The target is an Rrf2 family transcriptional regulator from Alphaproteobacteria.

Target sequence: MLSQQSRYALKALIHLASRNPEKPHPTAEIASACNVPRKFLEAILLDLKVAGLVHSTRGKLGGYSLARSPQSITFGDVIRVTDGPLALLHCASKKFYRRCLDCPDEQACQLRAIMIEARDKLSAVLDNRSLADAMNGGAGGILDDQTAPLET

Starting minibinder: DEFFEFFAYRALKRYQGFVELAEDPELREEFAELARENGEELLRFLERPEFARLPPELRREVRRAVRRYRRQ

In silico complex, binder last:
């Protein structure tokens, strides 16, 4: 299912999108607002920066901001950064393709064919939902992980 | 292990990024620990049989990062 890293990444990005997305937000602010452990969030924000989904700004007033509009960042974009390919098997991956060790004829493999169909349907859903689509539900409730909310 | 390459690449990029961030003396303590954690993860990836099947460029970069990590 959706990993903890993907949930935290989506919560953080929706927070940035729902607040002033062009201004930097300190990691401590994002961690508190999203109820995410700070060290865990630091690693996630670095992954997102490497992928070009956020910018970092140094200094006392620094932090992270969205690098692209919320309408242009899909759930699929974020999940690929944090969990890797959406391809249920590596032999079905377009980006990280690898031949299955237990499939002697990749083109004829019925398992691969079924998993490609599943991957395509999953990608169609995730790549057609943006951060902007999620902003109506609020950042704190969308990816509930059973932790107590922080008071604000 | 189908995601072995993904996680090795992520650990590499995290290590490199946290080492760079730790160059600022005010940030060093926070990011040096994160760099160490990812350096340890790279050591574990290097020891796995799957490592030999990684792309050559990624193998070279992981080995370079591990050599840097061990000197610290």
């Amino acid at each position: 299912m959706l990993s903890q890293q993907s949930r935290y990444a989506l919560k953080a990005l929706i927070h940035l999108a729902s607040r002033n997305p062009e201004k930097p937000h300190p990691t401590a602010e994002i961690a508190s607002a999203c109820n995410v452990p700070r060290k865990f969030l630091e690693a996630i924000l670095l992954d997102l920066k490497v992928a070009g989904l956020v910018h970092s700004t140094r200094g006392k007033l620094g932090g992270y901001s969205l690098a692209r509009s919320p309408q242009s960042i899909t759930f699929g974009d974020v999940i690929r950064v944090t969990d890797g390919p959406l391809a249920l098997l590596h032999c079905a991956s377009k980006k990280f393709y690898r031949r299955c060790l237990d499939c002697p004829d990749e083109q004829a493999c019925q398992l691969r064919a079924i998993m490609i169909e599943a991957r395509d349907k999953l990608s169609a859903v995730l790549d057609n939902r943006s951060l902007a689509d999620a902003m109506n539900g609020g950042a704190g409730g969308i990816l509930d992980d059973q932790t107590a909310p922080l008071e604000t | 292990d189908e995601f072995f390459e993904f996680f090795a690449y992520r650990a590499l990029k995290r290590y490199q990024g946290f080492v760079e961030l730790a160059e600022d003396p005010e940030l060093r303590e926070e990011f040096a620990e994160l760099a160490r954690e990812n350096g340890e993860e790279l050591l574990r990836f290097l020891e796995r049989p799957e490592f030999a099947r990684l792309p050559p460029e990624l193998r070279r970069e992981v080995r370079r990062a591990v050599r840097r990590y061990r000197r610290q």

Nothing here is measured in a laboratory: every structure is computed, and every effect is judged from a predicted interface.

## Step 1: Phe3 and Phe6

If methionine were put in place of Phe3 and lysine in place of Phe6, binding would probably be compromised. Both sit in the binder's first helix, where Phe3 rests on the target's Pro85 and Phe6 on its Val81, Asp83 and Gly84. The variant has no reliable pose. A charged lysine may be a poor substitute for a ring lying against valine and glycine, but the two effects are not separated. The starting design remains the running best.

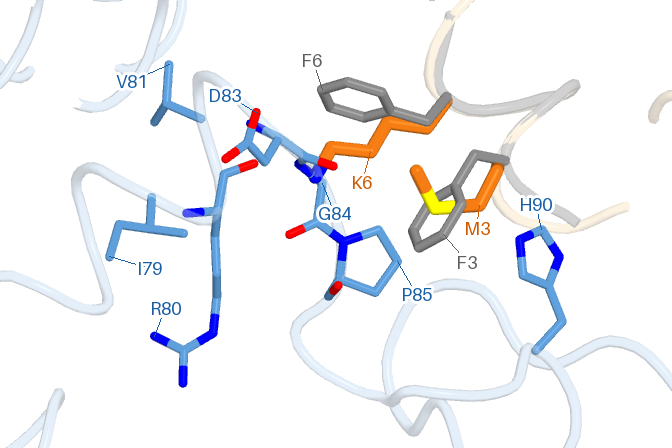
Lysine in place of Phe6 and methionine in place of Phe3, laid onto the earlier pose near the target's Val81, Asp83, Gly84 and Pro85, with old side chains gray, new ones orange and target residues blue. Dashes in these pictures mark polar contacts in a single prediction; the discussion ignores those that don't recur across predictions.

## Step 2: Glu2 and Arg14

Should the binder carry lysine in place of Glu2 and isoleucine in place of Arg14, its predicted affinity falls. Glu2 only grazes the target's His90, whereas Arg14, in the first helix, hydrogen-bonds to the target's Gln5, lies against Ala43 and forms a salt bridge with Asp47. Isoleucine can make neither polar interaction, which may explain why no dependable pose emerges. Neither replacement is kept.

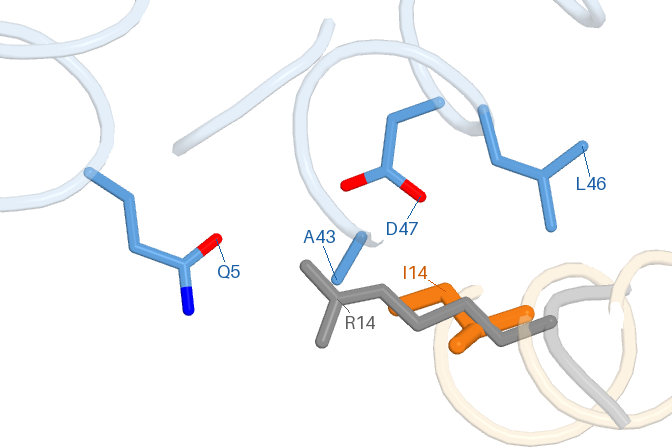
Isoleucine in place of Arg14, laid onto the earlier pose beside the target's Gln5, Ala43, Leu46 and Asp47.

## Step 3: Glu30 and Glu37

With lysine in place of Glu30 and tyrosine in place of Glu37, the modelled complex appears less stable than the running best. These glutamates of the second helix pair with the target's Arg38 and Lys39 respectively, although Glu30 also lies near its like-charged Glu42. The variant cannot be placed with confidence. Giving up both salt bridges while bringing a positive charge toward Arg38 is a plausible cause, and both glutamates stay.

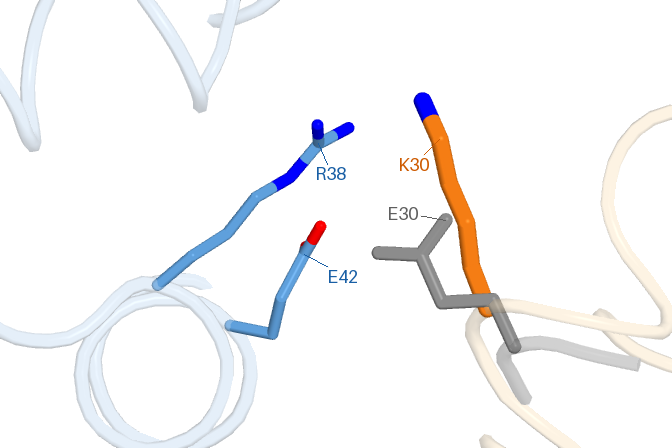
Lysine in place of Glu30, laid onto the earlier pose near the target's Arg38 and Glu42.

## Step 4: Glu5 and Glu20

The mutant with threonine in place of Glu5 and arginine in place of Glu20 is classed as reducing predicted affinity. In the first helix, Glu5 has no lasting target contact and Glu20 just reaches the target's Arg58. The variant's pose is uncertain. Two arginines could repel each other, but such sparse contacts explain little. The pair is discarded.

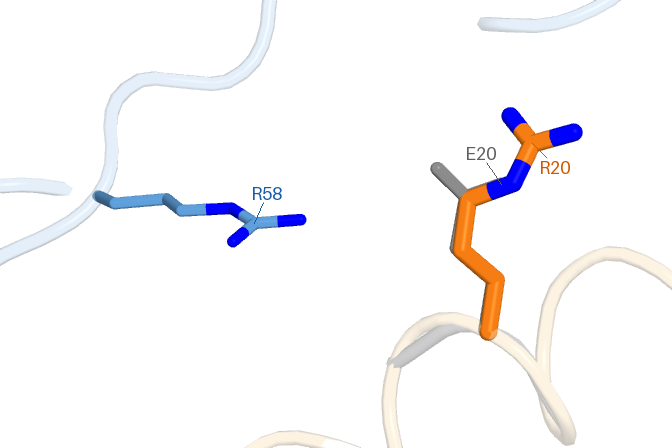
Arginine in place of Glu20, laid onto the earlier pose near the target's Arg58.

## Step 5: Glu2 and Leu27

Here is the takeaway for serine in place of Glu2 and glycine in place of Leu27: predicted binding improves. Ser2 gives up the glutamate's faint touch on the target's His90, and position 27, in the loop between the first two helices, has no steady target contact before or after. The contacts do not account for the gain. Both replacements enter the running best.

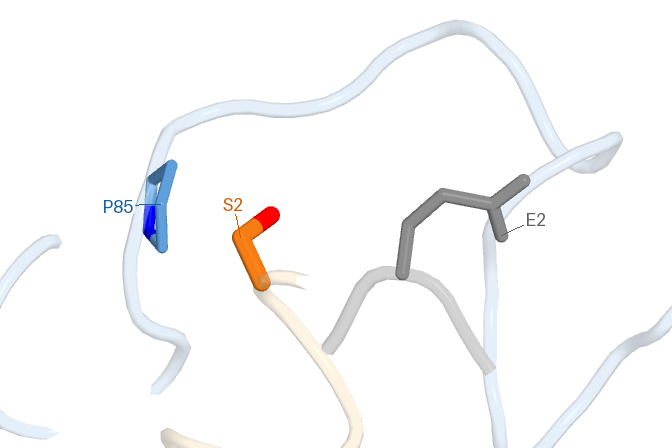
Serine in place of Glu2 near the target's Pro85, with the old binder laid onto the new pose.

## Step 6: Phe7 and Glu30

If histidine stood in place of Phe7 and phenylalanine in place of Glu30, binding would probably be improved. Position 7 makes no regular target contact either way. Phe30 trades the salt bridge with the target's Arg38 for packing against both Arg38 and Glu42, while the binder's Arg14 loses contact with the target's Leu46. Charged side chains have nonpolar stems, and a neutral ring may cover these without repelling either charge. Both replacements are carried forward, with neither given sole credit.

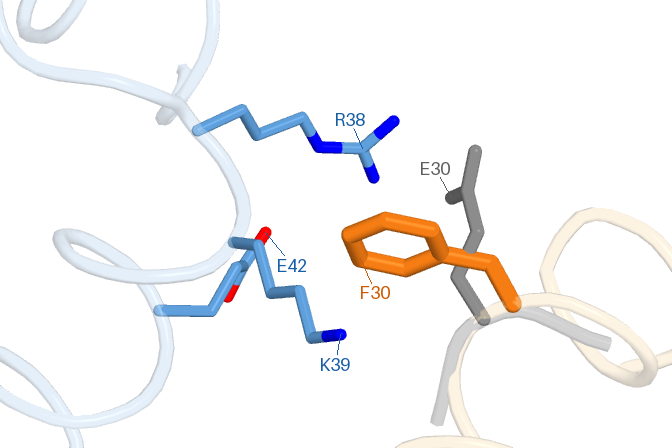
Phenylalanine in place of Glu30, with the target's Arg38, Lys39 and Glu42.

## Step 7: Phe6

Should the binder carry glutamine in place of Phe6, its affinity is expected to fall sharply. In the running best, the ring covers the target's stretch from Val81 to Gly84, where a helix runs into a loop. Glutamine keeps no steady hold there, and the binder adopts a different pose. Since this replacement comes alone, it suggests that the broad nonpolar ring anchors the first helix. Phe6 is retained.

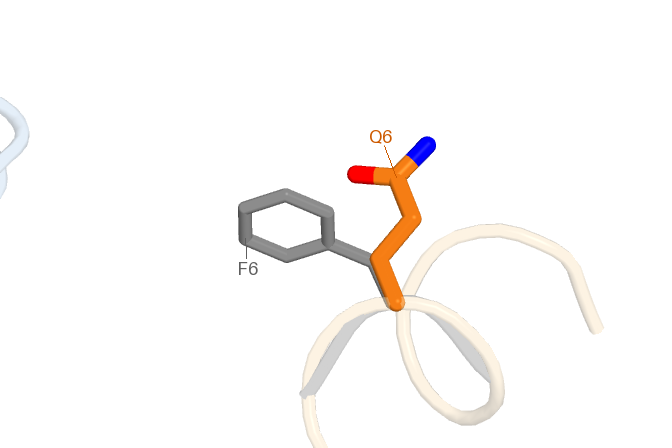
Glutamine in place of Phe6, with the old binder laid onto the new pose and no target residue close enough to draw.

## Step 8: Asp1 and Phe30

Carrying arginine in place of Asp1 and tyrosine in place of Phe30, the computed complex appears less stable than the running best. The binder's N-terminal residue loses its light contacts with the target's His90 and Arg99. Tyr30 still lies against the target's Glu42 but no longer against Arg38. The added hydroxyl may disturb the ring's fit, though the terminal charge reversal could also contribute. Neither is adopted.

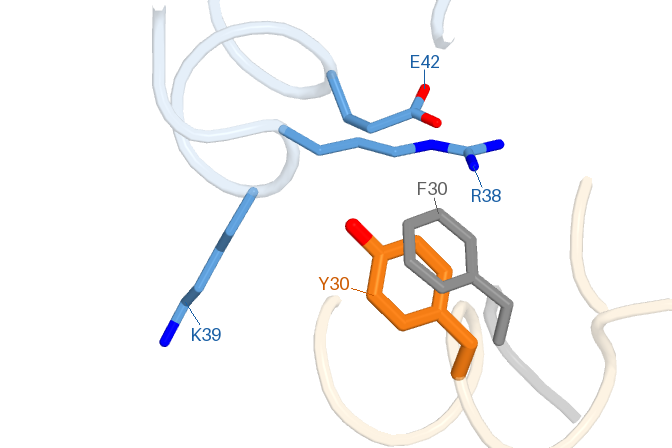
Tyrosine in place of Phe30, with the target's Arg38, Lys39 and Glu42.

## Step 9: Phe3

The mutant with methionine in place of Phe3 is classed as enhancing predicted affinity. By this stage Phe3 merely brushes the target's His90, whereas Met3 settles against its Pro85 and Leu86. A flexible nonpolar chain seems to reach this patch more easily than a rigid ring. Met3 joins the running best. Its benefit here points to Lys6 as the likelier liability in step 1, although the surrounding design has since changed.

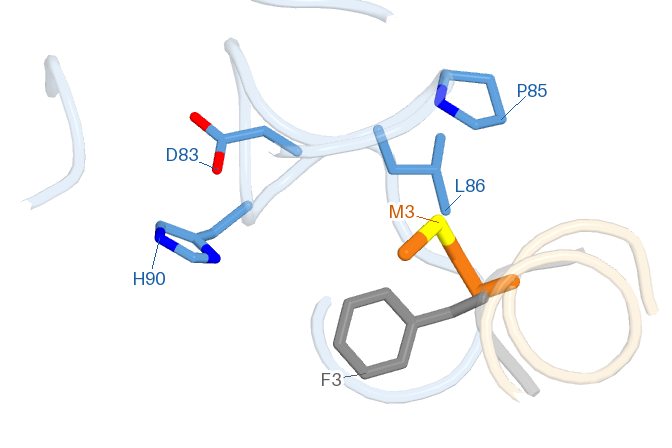
Methionine in place of Phe3, with the target's Asp83, Pro85, Leu86 and His90.

## Step 10: Glu23 and Phe30

For alanine in place of Glu23 and histidine in place of Phe30, the takeaway is that predicted binding deteriorates. Position 23, late in the first helix, has no stable target contact in either form. His30, like tyrosine before it, keeps the target's Glu42 but loses Arg38, and the binder's Glu20 loses a salt bridge with the target's Arg58. A wholly nonpolar ring may span Arg38 and Glu42 best, though no variant tests this alone. The running best is unchanged.

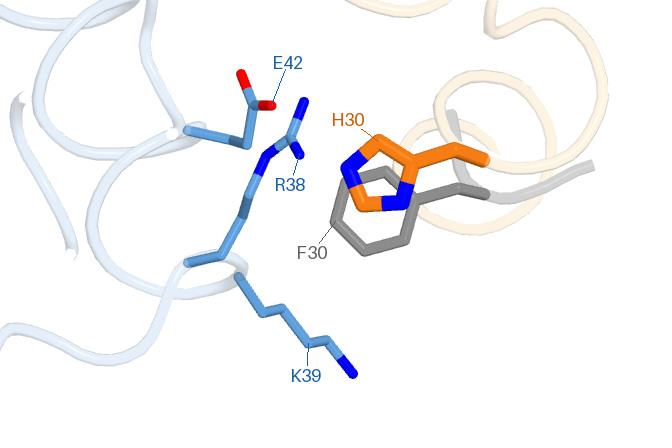
Histidine in place of Phe30, with the target's Arg38, Lys39 and Glu42.

## Step 11: Leu21 and Leu34

If methionine were put in place of both Leu21 and Leu34, binding would probably be improved. Met21 gains a light touch on the target's strand residue Tyr64. In the second helix, Leu34 meets only the target's Lys39, whereas Met34 spans Lys39 and Glu42. The pose shifts, and the binder's Arg14 regains the target's Leu46. The longer, unbranched side chains may let the helices seat more closely. Both are carried forward.

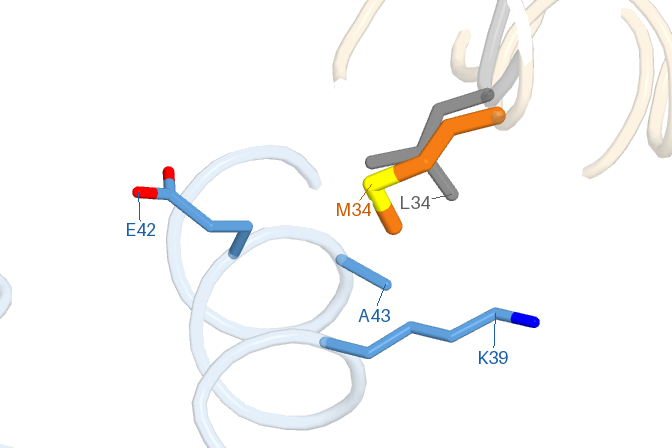
Methionine in place of Leu34, with the target's Lys39, Glu42 and Ala43.

## Step 12: Arg14 and Met21

Should the binder carry lysine in place of Arg14 and proline in place of Met21, its predicted affinity drops steeply. No trustworthy pose remains. Lysine keeps the charge but lacks the forked guanidinium group that may let Arg14 engage the target's Gln5 and Asp47 together. Proline, besides removing the methionine near the target's Tyr64, tends to break helices. Either could be responsible, and neither is kept.

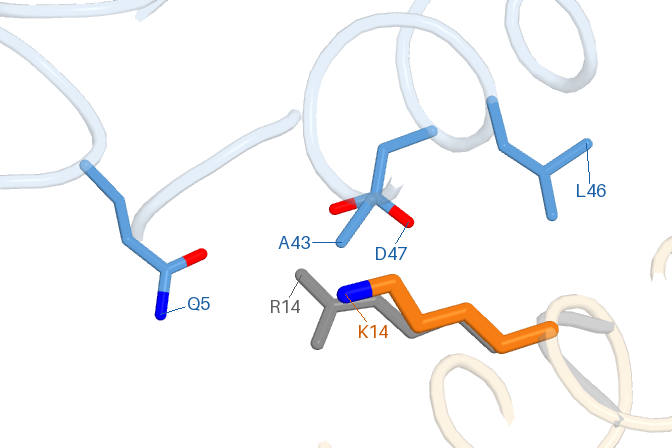
Lysine in place of Arg14, laid onto the earlier pose beside the target's Gln5, Ala43, Leu46 and Asp47.

## Step 13: Arg14 and Phe31

With leucine in place of Arg14 and isoleucine in place of Phe31, the modelled complex appears far less stable than the running best. Again the binder finds no convincing position. Leucine might suit the target's Leu46 but offers nothing polar to Gln5 or Asp47, and isoleucine removes the second-helix ring that rests on the target's Glu42. All three variants so far lacking Arg14 lose a reliable pose, though each carries another change. Both original residues stay.

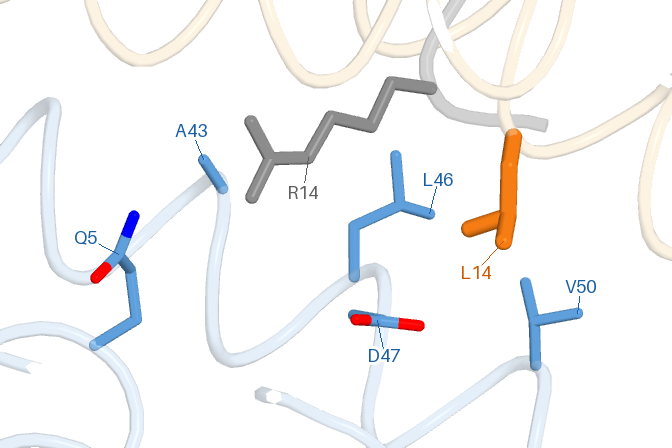
Leucine in place of Arg14, with the target's Gln5, Leu46, Asp47 and Val50.

## Step 14: Tyr9 and Glu37

The mutant with tryptophan in place of both Tyr9 and Glu37 is classed as lowering predicted affinity. Trp9, in the first helix, packs against the target's Val50, which tyrosine hardly reaches. Trp37, however, exchanges the salt bridge with the target's Lys39 for a glancing contact, and the binder's Phe6 slips off the target's Val81. The extra bulk apparently does not repay these losses, and the pair is set aside.

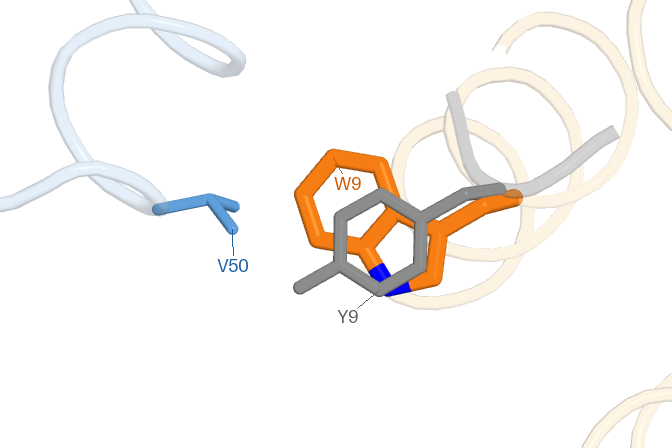
Tryptophan in place of Tyr9, with the target's Val50.

## Step 15: Asp24 and Phe31

The takeaway for glutamate in place of Asp24 and glutamine in place of Phe31 is that predicted binding weakens. The longer Glu24 reaches from its loop to form a new salt bridge with the target's Arg58, and the binder's Ser2 gains contact with the target's Phe96. Yet Gln31 only skims the target's Glu42, and the binder's Met34 loses that residue too. Packing on Glu42 seems to matter more than these peripheral gains. Neither replacement is retained.

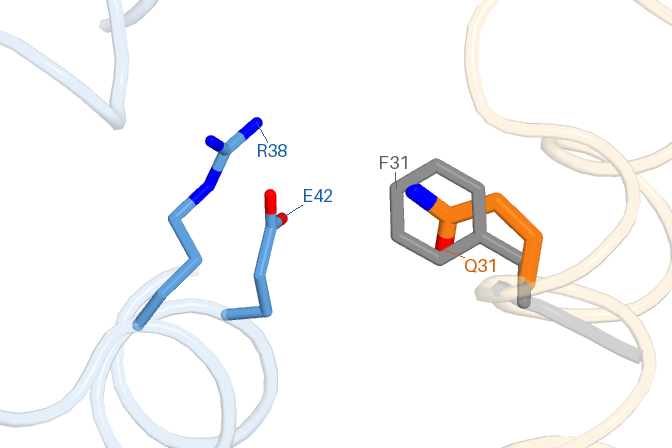
Glutamine in place of Phe31, with the target's Arg38 and Glu42.

## Step 16: Glu5 and Pro55

If arginine stood in place of Glu5 and lysine in place of Pro55, binding would probably be little affected. Neither position 5 in the first helix nor position 55 in a later loop has a steady target contact, before or after. This fits their tolerance of added positive charge. The running best stays as it is.

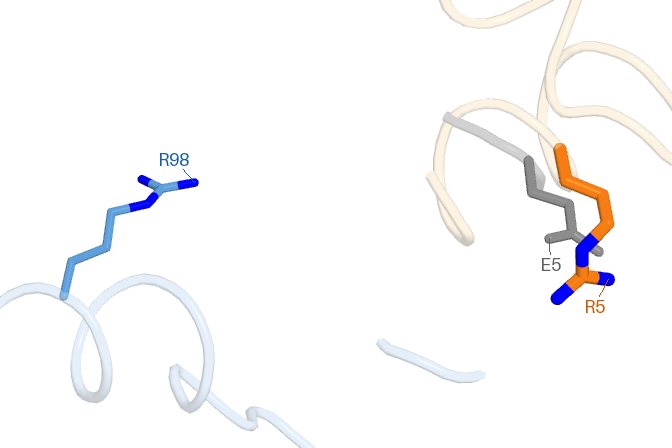
Arginine in place of Glu5, with the target's Arg98.

## Step 17: Met21 and Phe31

Should the binder carry glutamine in place of Met21 and arginine in place of Phe31, its expected affinity falls greatly. Gln21 makes only marginal contact with the target's Leu46 and Tyr64. Arg31 abandons the packing on the target's Glu42 and sits near the like-charged Arg38, while the binder's Met34 again loses Glu42. Repulsion probably adds to the cost of removing the ring. Both replacements are dropped.

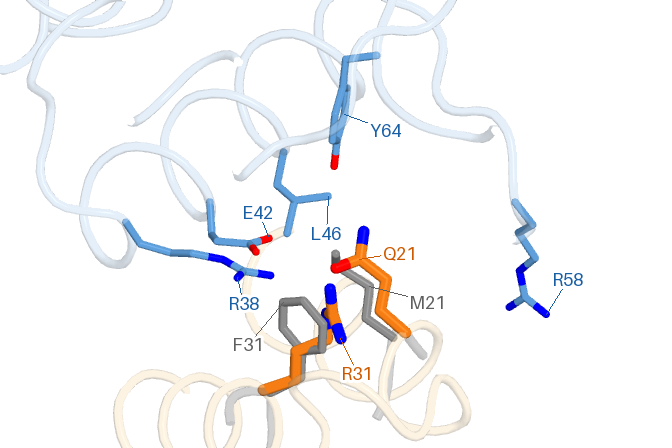
Arginine in place of Phe31 and glutamine in place of Met21, with the target's Arg38, Glu42, Leu46, Arg58 and Tyr64.

## Step 18: Lys13 and Phe31

Carrying methionine in place of both Lys13 and Phe31, the computed complex appears much less stable than the running best. Met13, in the first helix, rests on the target's Val50 just as lysine does. Met31 barely reaches the target's Arg38 and Glu42, and the binder's Met34 once more comes away from Glu42. Nonpolar character alone seems insufficient at position 31, where the ring may also brace its neighbour, though the lost lysine charge could contribute. Neither is kept.

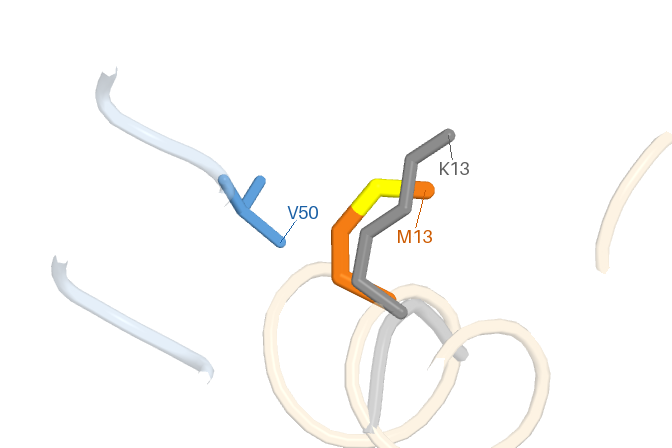
Methionine in place of Lys13, with the target's Val50.

## What the target favors

The overall best is the design from step 11, predicted to bind far better than the start and with a confidently modelled interface. It carries Ser2, Met3, His7, Met21, Gly27, Phe30 and Met34.

Final sequence: DSMFEFHAYRALKRYQGFVEMAEDPEGREFFAEMARENGEELLRFLERPEFARLPPELRREVRRAVRRYRRQ

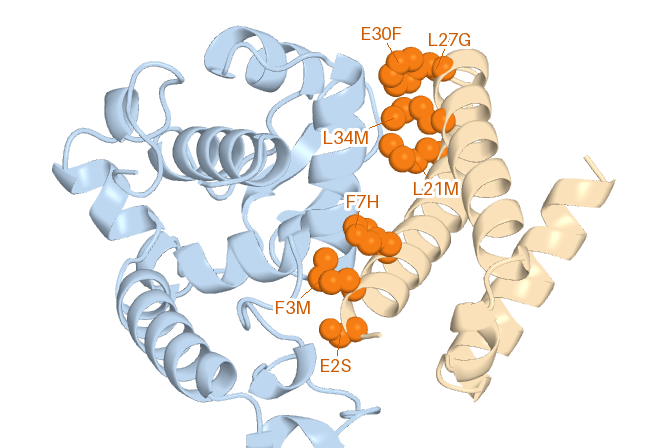
The whole final complex, with the target pale blue, the binder pale orange and side chains that differ from the start as orange spheres.

Along the binder's first helix, the predictions favor phenylalanine at position 6 against the target's Val81, Asp83 and Gly84, and arginine at 14 to engage Gln5, Leu46 and Asp47. Arg10, which hydrogen-bonds to the target's Gln5 and the backbone of Thr82, and Phe18, which lies on Glu42, Ala43 and Leu46, also carry the interface but are never varied. The binder's Lys13 adds packing on the target's Val50. Methionine is preferred to phenylalanine at position 3, although it is not among the final model's main contacts.

Along the second helix, the target's Arg38, Lys39 and Glu42 appear to want nonpolar cover despite their charges: phenylalanine at binder positions 30 and 31 and methionine at 34, with glutamate at 37 pairing with Lys39. Most of this evidence comes from paired replacements. Within that limit, the predictions argue against polar side chains at 6, any substitute tried for Arg14 or Phe31, polar rings at 30, aromatic bulk at 37, and positive charge beside the target's Arg38.